A glutamate projects from an otherwise largely nonpolar β-strand of subtilisin inhibitor 1, a protease inhibitor from the Triticeae grasses. That strand, a neighbouring helix and nearby loops form the site for the nanobody examined here. All structures and all gains or losses in binding are computational predictions, and none has been checked by measurement.

Target sequence: MSTAKTSWPEVVGWPAAQAVTQVGTDRPDVAIEVLPSGTNVTPGFSNKRVRVFFDGTGSVEATPTVG

Starting nanobody: QVQLQESGGGLVQAGGSLRLSCAASGNIRSIFVSGWYRQAPGKERELVASIDDRGITNYADSVKGRFTISRDNAKNTVYLQMNSLKPEDTAVYYCAAAIDIGLNYAPGSVTYRRYWGQGTQVTVSS

In silico complex, binder last:
């Protein structure tokens, strides 16, 4: 089965909870890291992680991607 | 490990009520968002209701005014109160939650995994 989805441009501007729901539905194999805008992250790549950055309103500010 | 367990399904007459429960067990630090989904035979699974960690709820249009999602954080349990049930509400109902299980990959972040329950059958007879 394809697990090829690696990018969620459709969730930009959504409440973070709804974006986490969509990512978790599409890729049940990933952990979802939820971070405030501007958070410094540890360098490195993981094919089992999706980062969701949210702004001051609680909305997704940038396209979540696998990495 | 984390498990979600639904209960409260069953057979009910149209116009009746049911209350579904979904208890989370295991190593749970917090729950970011919980929801109820349903799937009728031959149809895709659809979101029914969700509630996030701030208490903000969402409902499918087909259930607004009839269903209420709520939670008890002390028990790690989410509820769906289903009133004015219709035959069209017949489905297997699943709960799902994004749960922080204590894995910290970076300072200042929270990492969630999404878990599903096994489903509970709700049947509404006319």
């Amino acid at each position: 089965m394809s697990t090829a989805k690696t990018s969620w441009p459709e969730v930009v501007g959504w409440p973070a909870a709804q974006a986490v729901t969509q990512v978790g539905t599409d890729r049940p194999d990933v952990a979802i890291e939820v971070l405030p805008s501007g958070t410094n992250v540890t360098p490195g790549f993981s094919n089992k992680r999706v980062r969701v950055f949210f702004d001051g309103t609680g909305s997704v500010e940038a396209t979540p991607t696998v990495g | 490990q984390v498990q979600l367990q639904e209960s409260g399904g069953g057979l009910v007459q149209a116009g009746g009520s049911l209350r579904l429960s979904c208890a989370a067990s295991g190593n749970i630090r917090s729950i970011f968002v919980s929801g109820w989904y349903r799937q009728a035979p031959g149809k895709e699974r659809e979101l029914v209701a969700s509630i996030d960690d701030r208490g903000i709820t969402n409902y499918a249009d087909s259930v607004k005014g009839r269903f209420t999602i709520s939670r008890d954080n002390a028990k790690n349990t989410v509820y769906l109160q289903m009133n004015s049930l219709k035959p069209e509400d017949t489905a297997v109902y699943y709960c799902a939650a994004a749960i922080d299980i204590g894995l910290n990959y970076a300072p200042g972040s929270v990492t969630y995994r999404r878990y599903w329950g096994q489903g509970t059958q709700v049947t509404v007879s006319s």

Residues are numbered sequentially along each chain, not by an antibody scheme. At the start, the nanobody's CDR3 loop runs along the target strand from Ala31 to Leu35 and also reaches the helix. Its CDR1 and CDR2 loops meet the helix around target Ala17. Every change is made in the nanobody, on the best design so far.

## Design 1: Position 33

Val33→Leu in CDR1 weakens the modelled interaction. The valine rests against target Ala17, whereas the leucine variant cannot be placed on the target with confidence. A longer side chain may fit poorly this close to the helix. Valine stays.

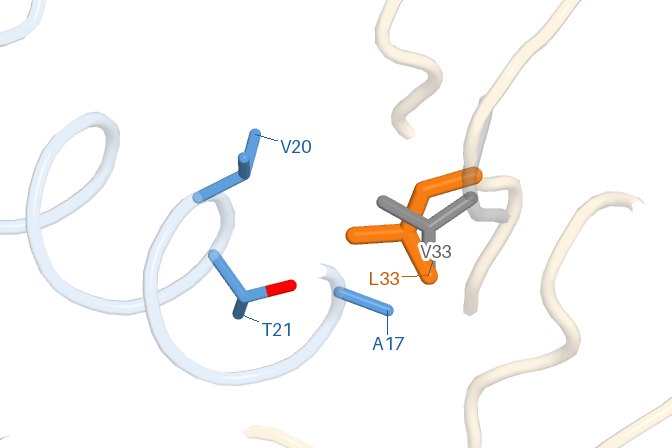
Val33→Leu near target Ala17, Val20 and Thr21, with the old side chain gray, the new one orange and target residues blue. Here and below, any dashes link polar atoms that lie close in one sampled model; the discussion ignores those that don't recur across predictions.

## Design 2: Positions 110 and 112

With Val110→Ile and Tyr112→Val in CDR3, the modelled interaction gets stronger. The positions keep their backbone hydrogen bonds to target Val34 and Ile32, respectively. Ile110 adds side-chain contact with target Val34, while Val112 lies against target Ile32 in place of the tyrosine's contact with Val34. Nanobody Ser109 loses its hydrogen bond to target Glu33, and nanobody Arg114 no longer packs against target Thr21.

Closer nonpolar packing along the paired strands may outweigh those losses, though neither change can be credited alone. Both are carried forward.

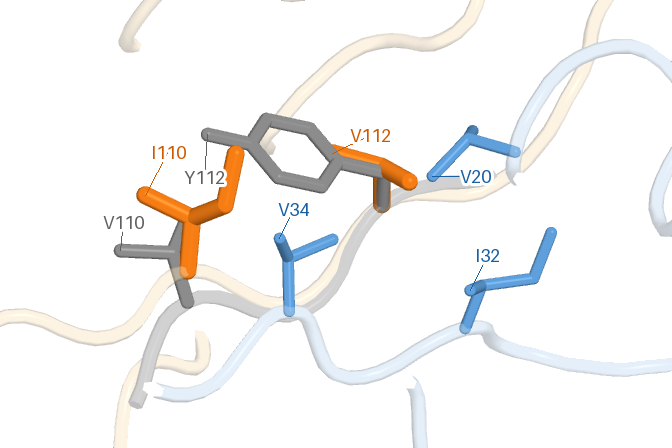
Val110→Ile and Tyr112→Val with target Val20, Ile32 and Val34.

## Design 3: Positions 52 and 113

Asp52→Pro in CDR2 and Arg113→Pro in CDR3 make the modelled interaction much weaker. The original residues touch target Ala17 and Ala31, respectively, and the variant has no reliable bound position. Proline restricts the backbone and lacks an amide hydrogen, so it could distort either loop. Both changes are dropped.

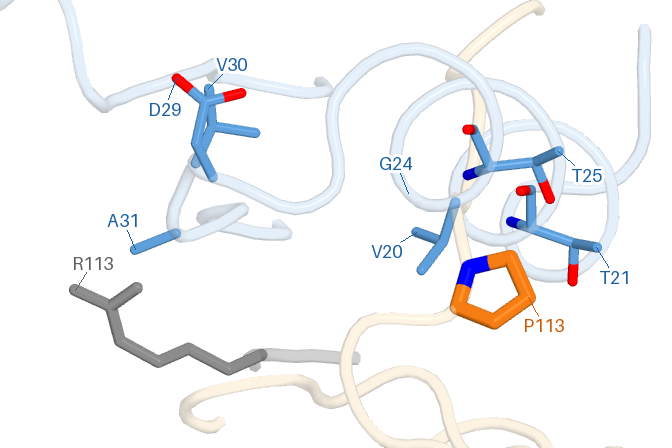
Arg113→Pro, overlaid on the earlier design's pose, with target Val20, Thr21, Gly24, Thr25 and Asp29 to Ala31.

## Design 4: Positions 52 and 112

The modelled interaction weakens sharply with Asp52→Tyr and Val112→Ala. No dependable complex emerges to show what replaces the contacts with target Ala17 and Ile32. Tyrosine may crowd the helix, and alanine offers the strand less nonpolar surface, but these effects cannot be separated. Neither change is kept.

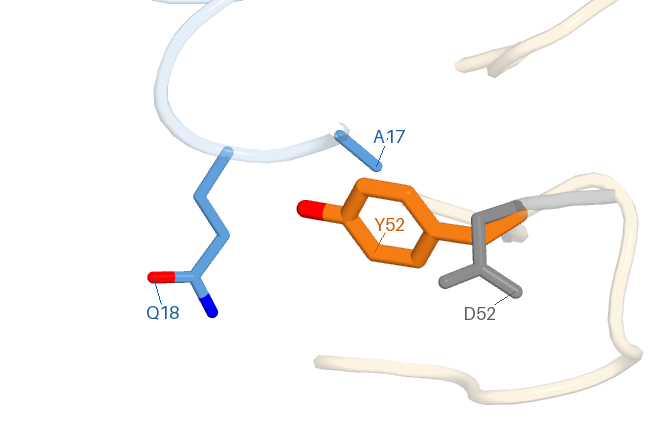
Asp52→Tyr, overlaid on the earlier design's pose, with target Ala17 and Gln18.

## Design 5: Positions 32 and 111

Phe32→Val in CDR1 with Thr111→Phe in CDR3 gives a far weaker modelled interaction. In the best design so far, the Phe32 ring spans target Ala16, Ala17, Val20 and Val34, and Thr111 sits against target Glu33. The variant's placement is uncertain. Valine probably covers less of that nonpolar patch, and phenylalanine may be a poor neighbour for the glutamate. The pair is discarded.

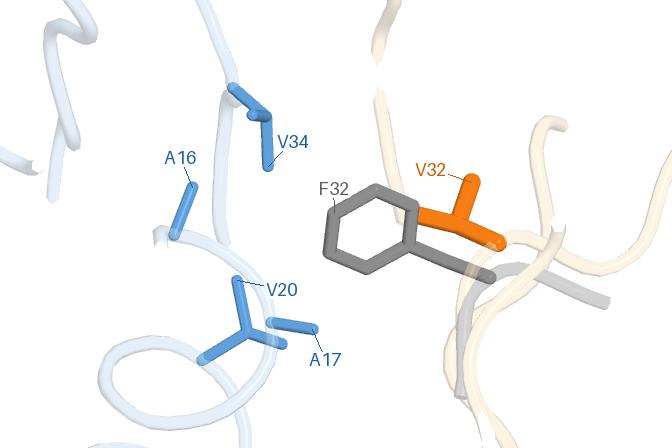
Phe32→Val with target Ala16, Ala17, Val20 and Val34.

## Design 6: Positions 32 and 33

Phe32→Ile and Val33→Lys also weaken the modelled interaction greatly. Both original residues contact target Ala17, and the new CDR1 yields no trustworthy binding arrangement. Removing the flat ring and bringing a charge toward a nonpolar part of the helix are both plausible causes. The earlier CDR1 is retained.

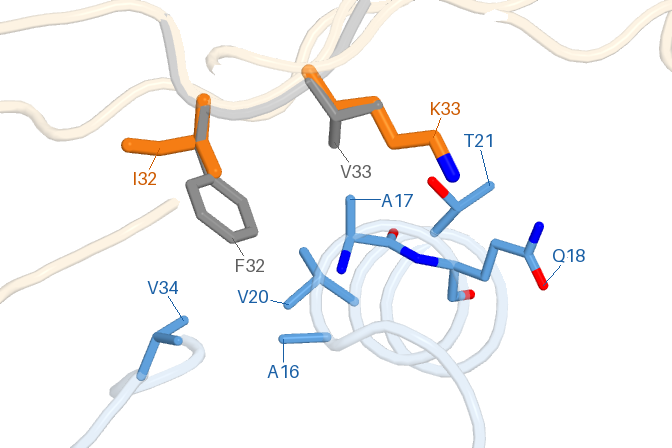
Phe32→Ile and Val33→Lys, overlaid on the earlier design's pose, with target Ala16, Ala17, Gln18, Val20, Thr21 and Val34.

## Design 7: Positions 109 and 112

After Ser109→Thr and Val112→Ile, the modelled interaction is much weaker. Ser109 had touched target Leu35, and Val112 had paired with target Ile32, but the variant cannot be confidently positioned. Each change adds only a methylene's worth of bulk, and the contacts do not explain so large a loss. Neither goes forward.

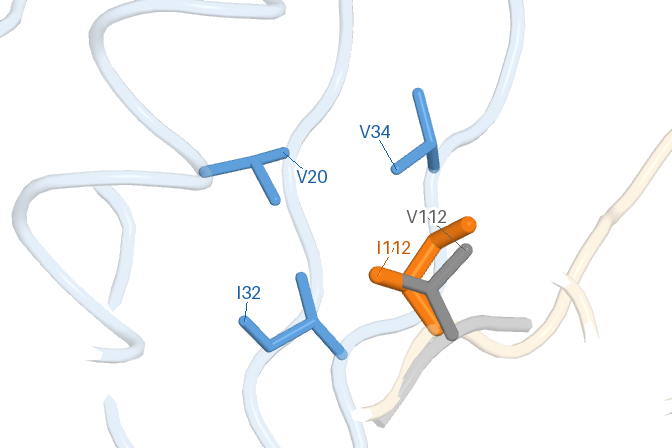
Val112→Ile with target Val20, Ile32 and Val34.

## Design 8: Positions 32 and 109

Phe32→Met and Ser109→Trp together weaken the modelled interaction substantially, leaving no credible complex. Flexible methionine may be a poor substitute for the ring between the target's helix and strand. Tryptophan is also far larger than the serine beside target Leu35, so either could be responsible. Both are set aside.

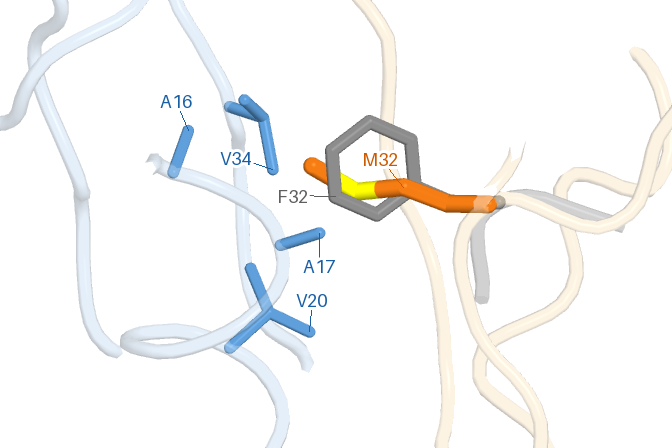
Phe32→Met with target Ala16, Ala17, Val20 and Val34.

## Design 9: Positions 109 and 111

Ser109→Thr, now with Thr111→Ile, makes the modelled interaction weaker. The new residues still touch target Leu35 and Glu33, respectively. However, nanobody Ile110 loses its side-chain contact with target Val34, and the hydrogen bond to target Thr25 passes from nanobody Arg114 to framework Tyr37. This suggests a shift in how CDR3 sits, and the changes are not kept.

Because Thr109 allows a defined complex here, suspicion for the larger loss in design 7 falls on Ile112.

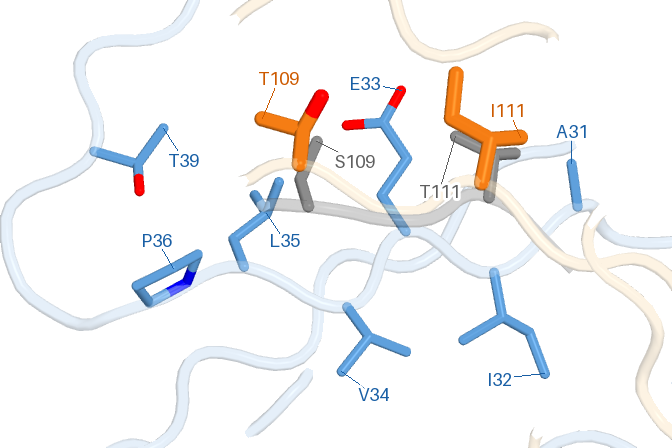
Ser109→Thr and Thr111→Ile with target Ala31 to Pro36 and Thr39.

## Design 10: Position 32

Phe32→Tyr strengthens the modelled interaction. The ring still covers target Ala17, Val20 and Val34, although contact with Ala16 is lost. Elsewhere, nanobody Arg113 gains a hydrogen bond to the backbone of target Asp29, and nanobody Arg114 regains its packing against target Thr21.

The added hydroxyl has no evident partner on the target, so the benefit may come from a small reseating of the nanobody. This becomes the best design so far.

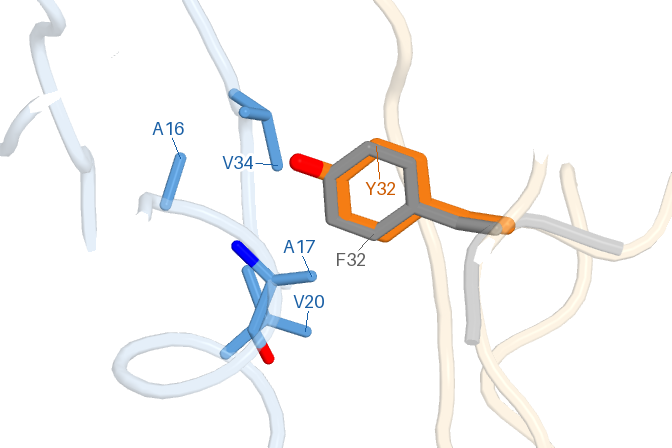
Phe32→Tyr with target Ala16, Ala17, Val20 and Val34.

## Design 11: Position 105

With Tyr105→Thr in CDR3, the modelled interaction is essentially unchanged. The tyrosine only grazes target Glu33, Asn40 and Thr42, and threonine makes no lasting contact. Nanobody Arg113 loses its bond to target Asp29. The ring apparently contributes little in this design, but the change brings no gain and Tyr105 stays.

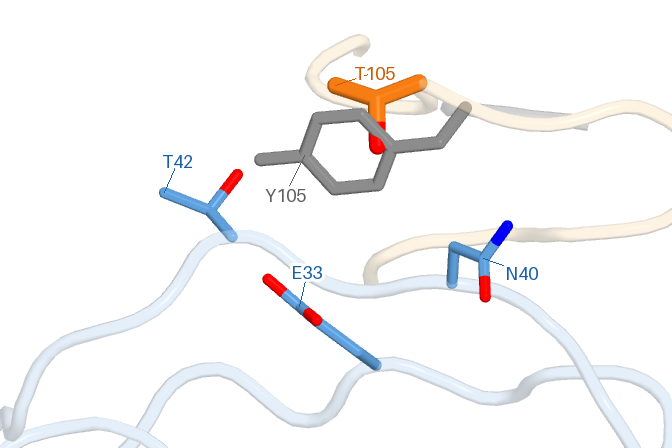
Tyr105→Thr with target Glu33, Asn40 and Thr42.

## Design 12: Positions 105 and 112

Tyr105→Phe and Val112→Ile leave the modelled interaction far weaker, with no reliable placement on the target. Position 105 has just tolerated a more drastic change, while Ile112 accompanies a large loss for the second time. Isoleucine may therefore fit badly opposite target Ile32, although it is never tested alone. Both changes are dropped.

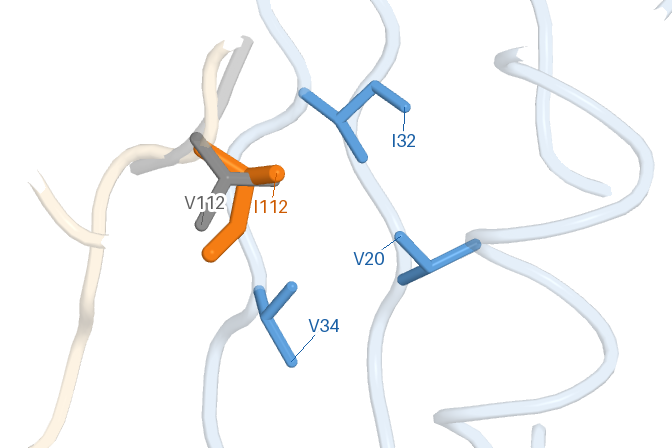
Val112→Ile with target Val20, Ile32 and Val34.

## Design 13: Positions 103 and 114

With Leu103→Thr and Arg114→Trp in CDR3, the modelled interaction becomes much stronger. Position 103 has no persistent target contact before or after. Arg114 had hydrogen-bonded to target Thr25 and the Thr21 backbone. Trp114 instead bonds to the backbone of target Val20 and lies across Val20, Thr21 and Gly24. Framework Leu47 of the nanobody now meets target Thr21, and nanobody Tyr105 reaches target Thr39 and Val41.

Glycine leaves an open space on the helix that plausibly suits a broad indole ring. The contacts point to tryptophan, but an indirect effect of Thr103 on the loop cannot be excluded. Both changes are carried forward.

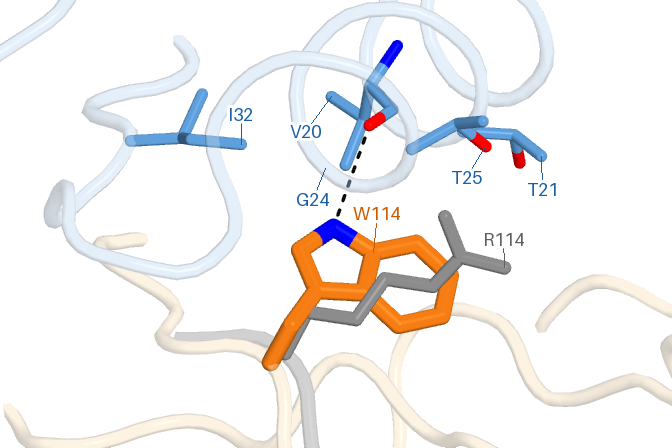
Arg114→Trp with target Val20, Thr21, Gly24, Thr25 and Ile32.

## Design 14: Positions 29 and 109

Arg29→Lys in CDR1 and Ser109→Tyr leave the modelled interaction about the same. Neither residue at 29 holds onto the target. Ser109 only brushes the end of the target strand, whereas Tyr109 lies against target Glu33 and Leu35. Nanobody Trp114 extends to target Thr25 and Pro28, and nanobody Trp116 also meets Thr25.

Against this, nanobody Tyr37 and Tyr105 lose hydrogen bonds to target Thr25 and Glu33, respectively, and Leu47 leaves target Thr21. Gains and losses appear to cancel, and the changes are not adopted.

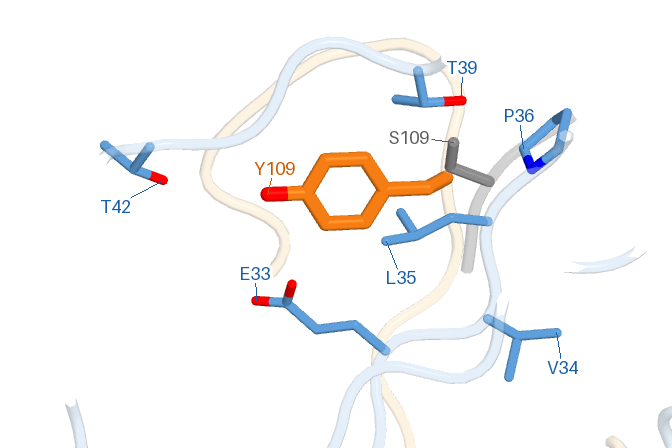
Ser109→Tyr with target Glu33 to Pro36, Thr39 and Thr42.

## Design 15: Positions 105 and 109

The modelled interaction gets much weaker with Tyr105→Arg and Ser109→Asp. In the best design so far, Tyr105 hydrogen-bonds to target Glu33, Thr42 and Arg51 and packs against Glu33, Leu35, Thr39 and Val41. Arg105 keeps none of this, despite a charge complementary to the glutamate. Asp109 touches target Leu35 and may bring an unfavorable charge near Glu33.

Unlike in design 11, the tyrosine now has much to lose, which probably accounts for part of the drop. Neither change is kept.

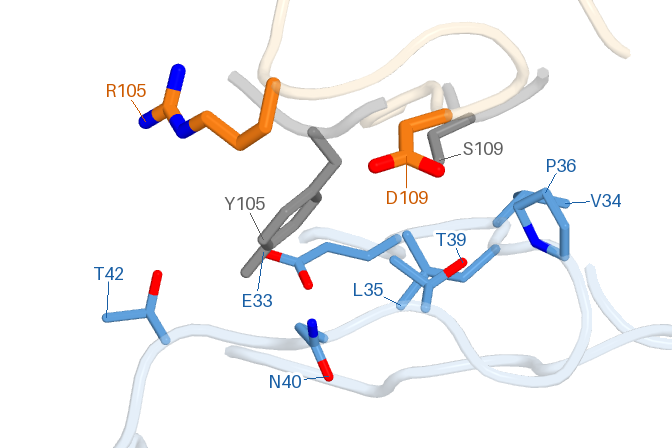
Tyr105→Arg and Ser109→Asp with target Glu33 to Pro36, Thr39, Asn40 and Thr42.

## Design 16: Positions 32 and 112

Tyr32→Gln with Val112→Leu weakens the modelled interaction. Glutamine gives up the ring's contacts with target Ala17, Val20 and Val34. Leu112 preserves the backbone bond to target Ile32 and reaches Val20, while nanobody Arg113 loses contact with target Ala31. The leucine's added packing seemingly fails to offset these losses, and the pair is discarded.

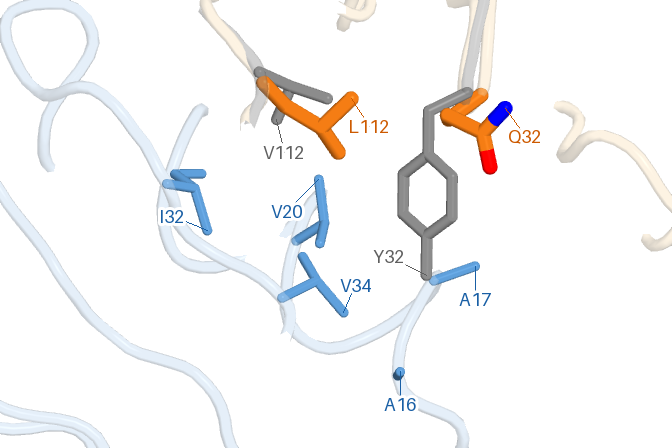
Tyr32→Gln and Val112→Leu with target Ala16, Ala17, Val20, Ile32 and Val34.

## Design 17: Positions 108 and 111

Gly108→Ile and Thr111→Tyr in CDR3 produce a much weaker modelled interaction. Both add local contact: Ile108 meets target Pro36, which glycine only skims, and Tyr111 touches target Ala31 as well as Glu33. Yet nanobody Tyr105 loses its packing against target Leu35, Thr39 and Val41. Added bulk, or the loss of glycine's backbone freedom, may displace that part of the loop. Both changes are dropped.

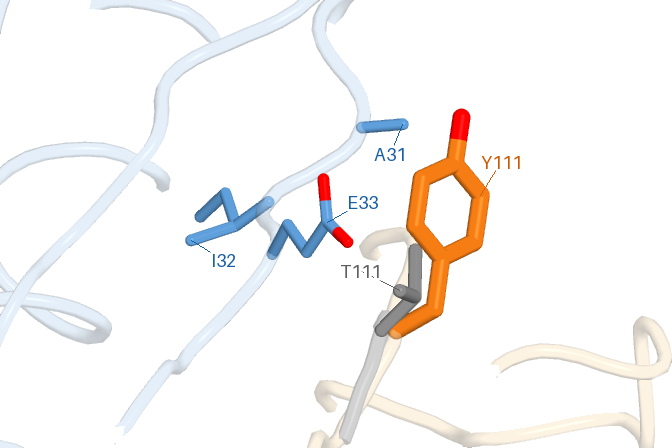
Thr111→Tyr with target Ala31, Ile32 and Glu33.

## Design 18: Positions 98 and 108

With Ala98→Leu and Gly108→Leu in CDR3, the modelled interaction is far weaker. The original small residues make only marginal contact, Ala98 with target Val20 and Gly108 with target Val34, Pro36 and Phe54. The variant has no dependable bound position, perhaps because the leucines crowd the interface or reshape the loop. Neither is kept.

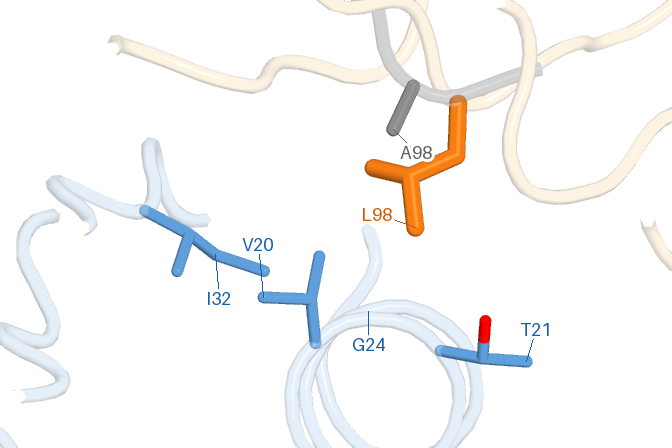
Ala98→Leu with target Val20, Thr21, Gly24 and Ile32.

## What the target favors

Design 13 is the best overall, carrying Phe32→Tyr, Leu103→Thr, Val110→Ile, Tyr112→Val and Arg114→Trp. Its complex is predicted with confidence, and its modelled interaction is much stronger than that of the starting nanobody.

Final sequence: QVQLQESGGGLVQAGGSLRLSCAASGNIRSIYVSGWYRQAPGKERELVASIDDRGITNYADSVKGRFTISRDNAKNTVYLQMNSLKPEDTAVYYCAAAIDIGTNYAPGSITVRWYWGQGTQVTVSS

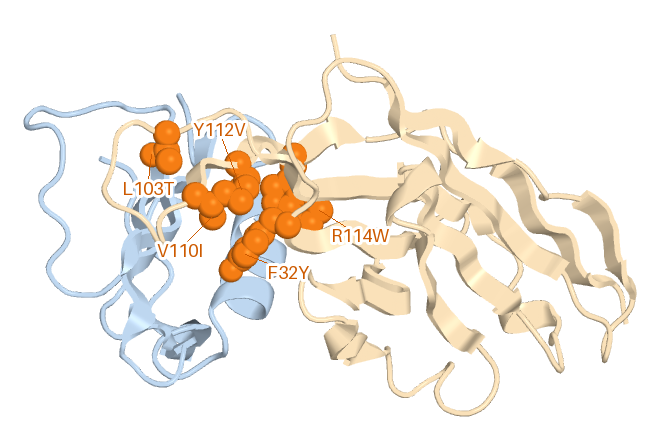
The final complex, with the target pale blue, the nanobody pale orange and side chains that differ from the start as orange spheres.

The predictions favor a CDR3 that pairs its backbone with target Ile32 and Val34, using isoleucine at 110 and valine at 112. Beside these, nanobody Thr111 meets target Glu33, and Arg113 reaches target Asp29 and Ala31. Aromatic nanobody residues surround this pairing: Tyr32 over target Ala17, Val20 and Val34, Trp114 over target Val20, Thr21 and Gly24, and Tyr105 hydrogen-bonding around target Glu33 once the rest of the loop allows it. The nanobody's Asp52 and framework Tyr37, Arg45 and Leu47 complete the contact with the helix.

The predictions disfavor leucine at nanobody position 33. With less certainty, because the changes come in pairs, they also disfavor non-aromatic residues at 32, isoleucine at 112, larger residues at 98, 108 and 111, proline or tyrosine at 52, proline at 113, and new charges at 33, 105 and 109. Added local contact is not favored when it comes at the expense of the contacts made by these aromatic residues.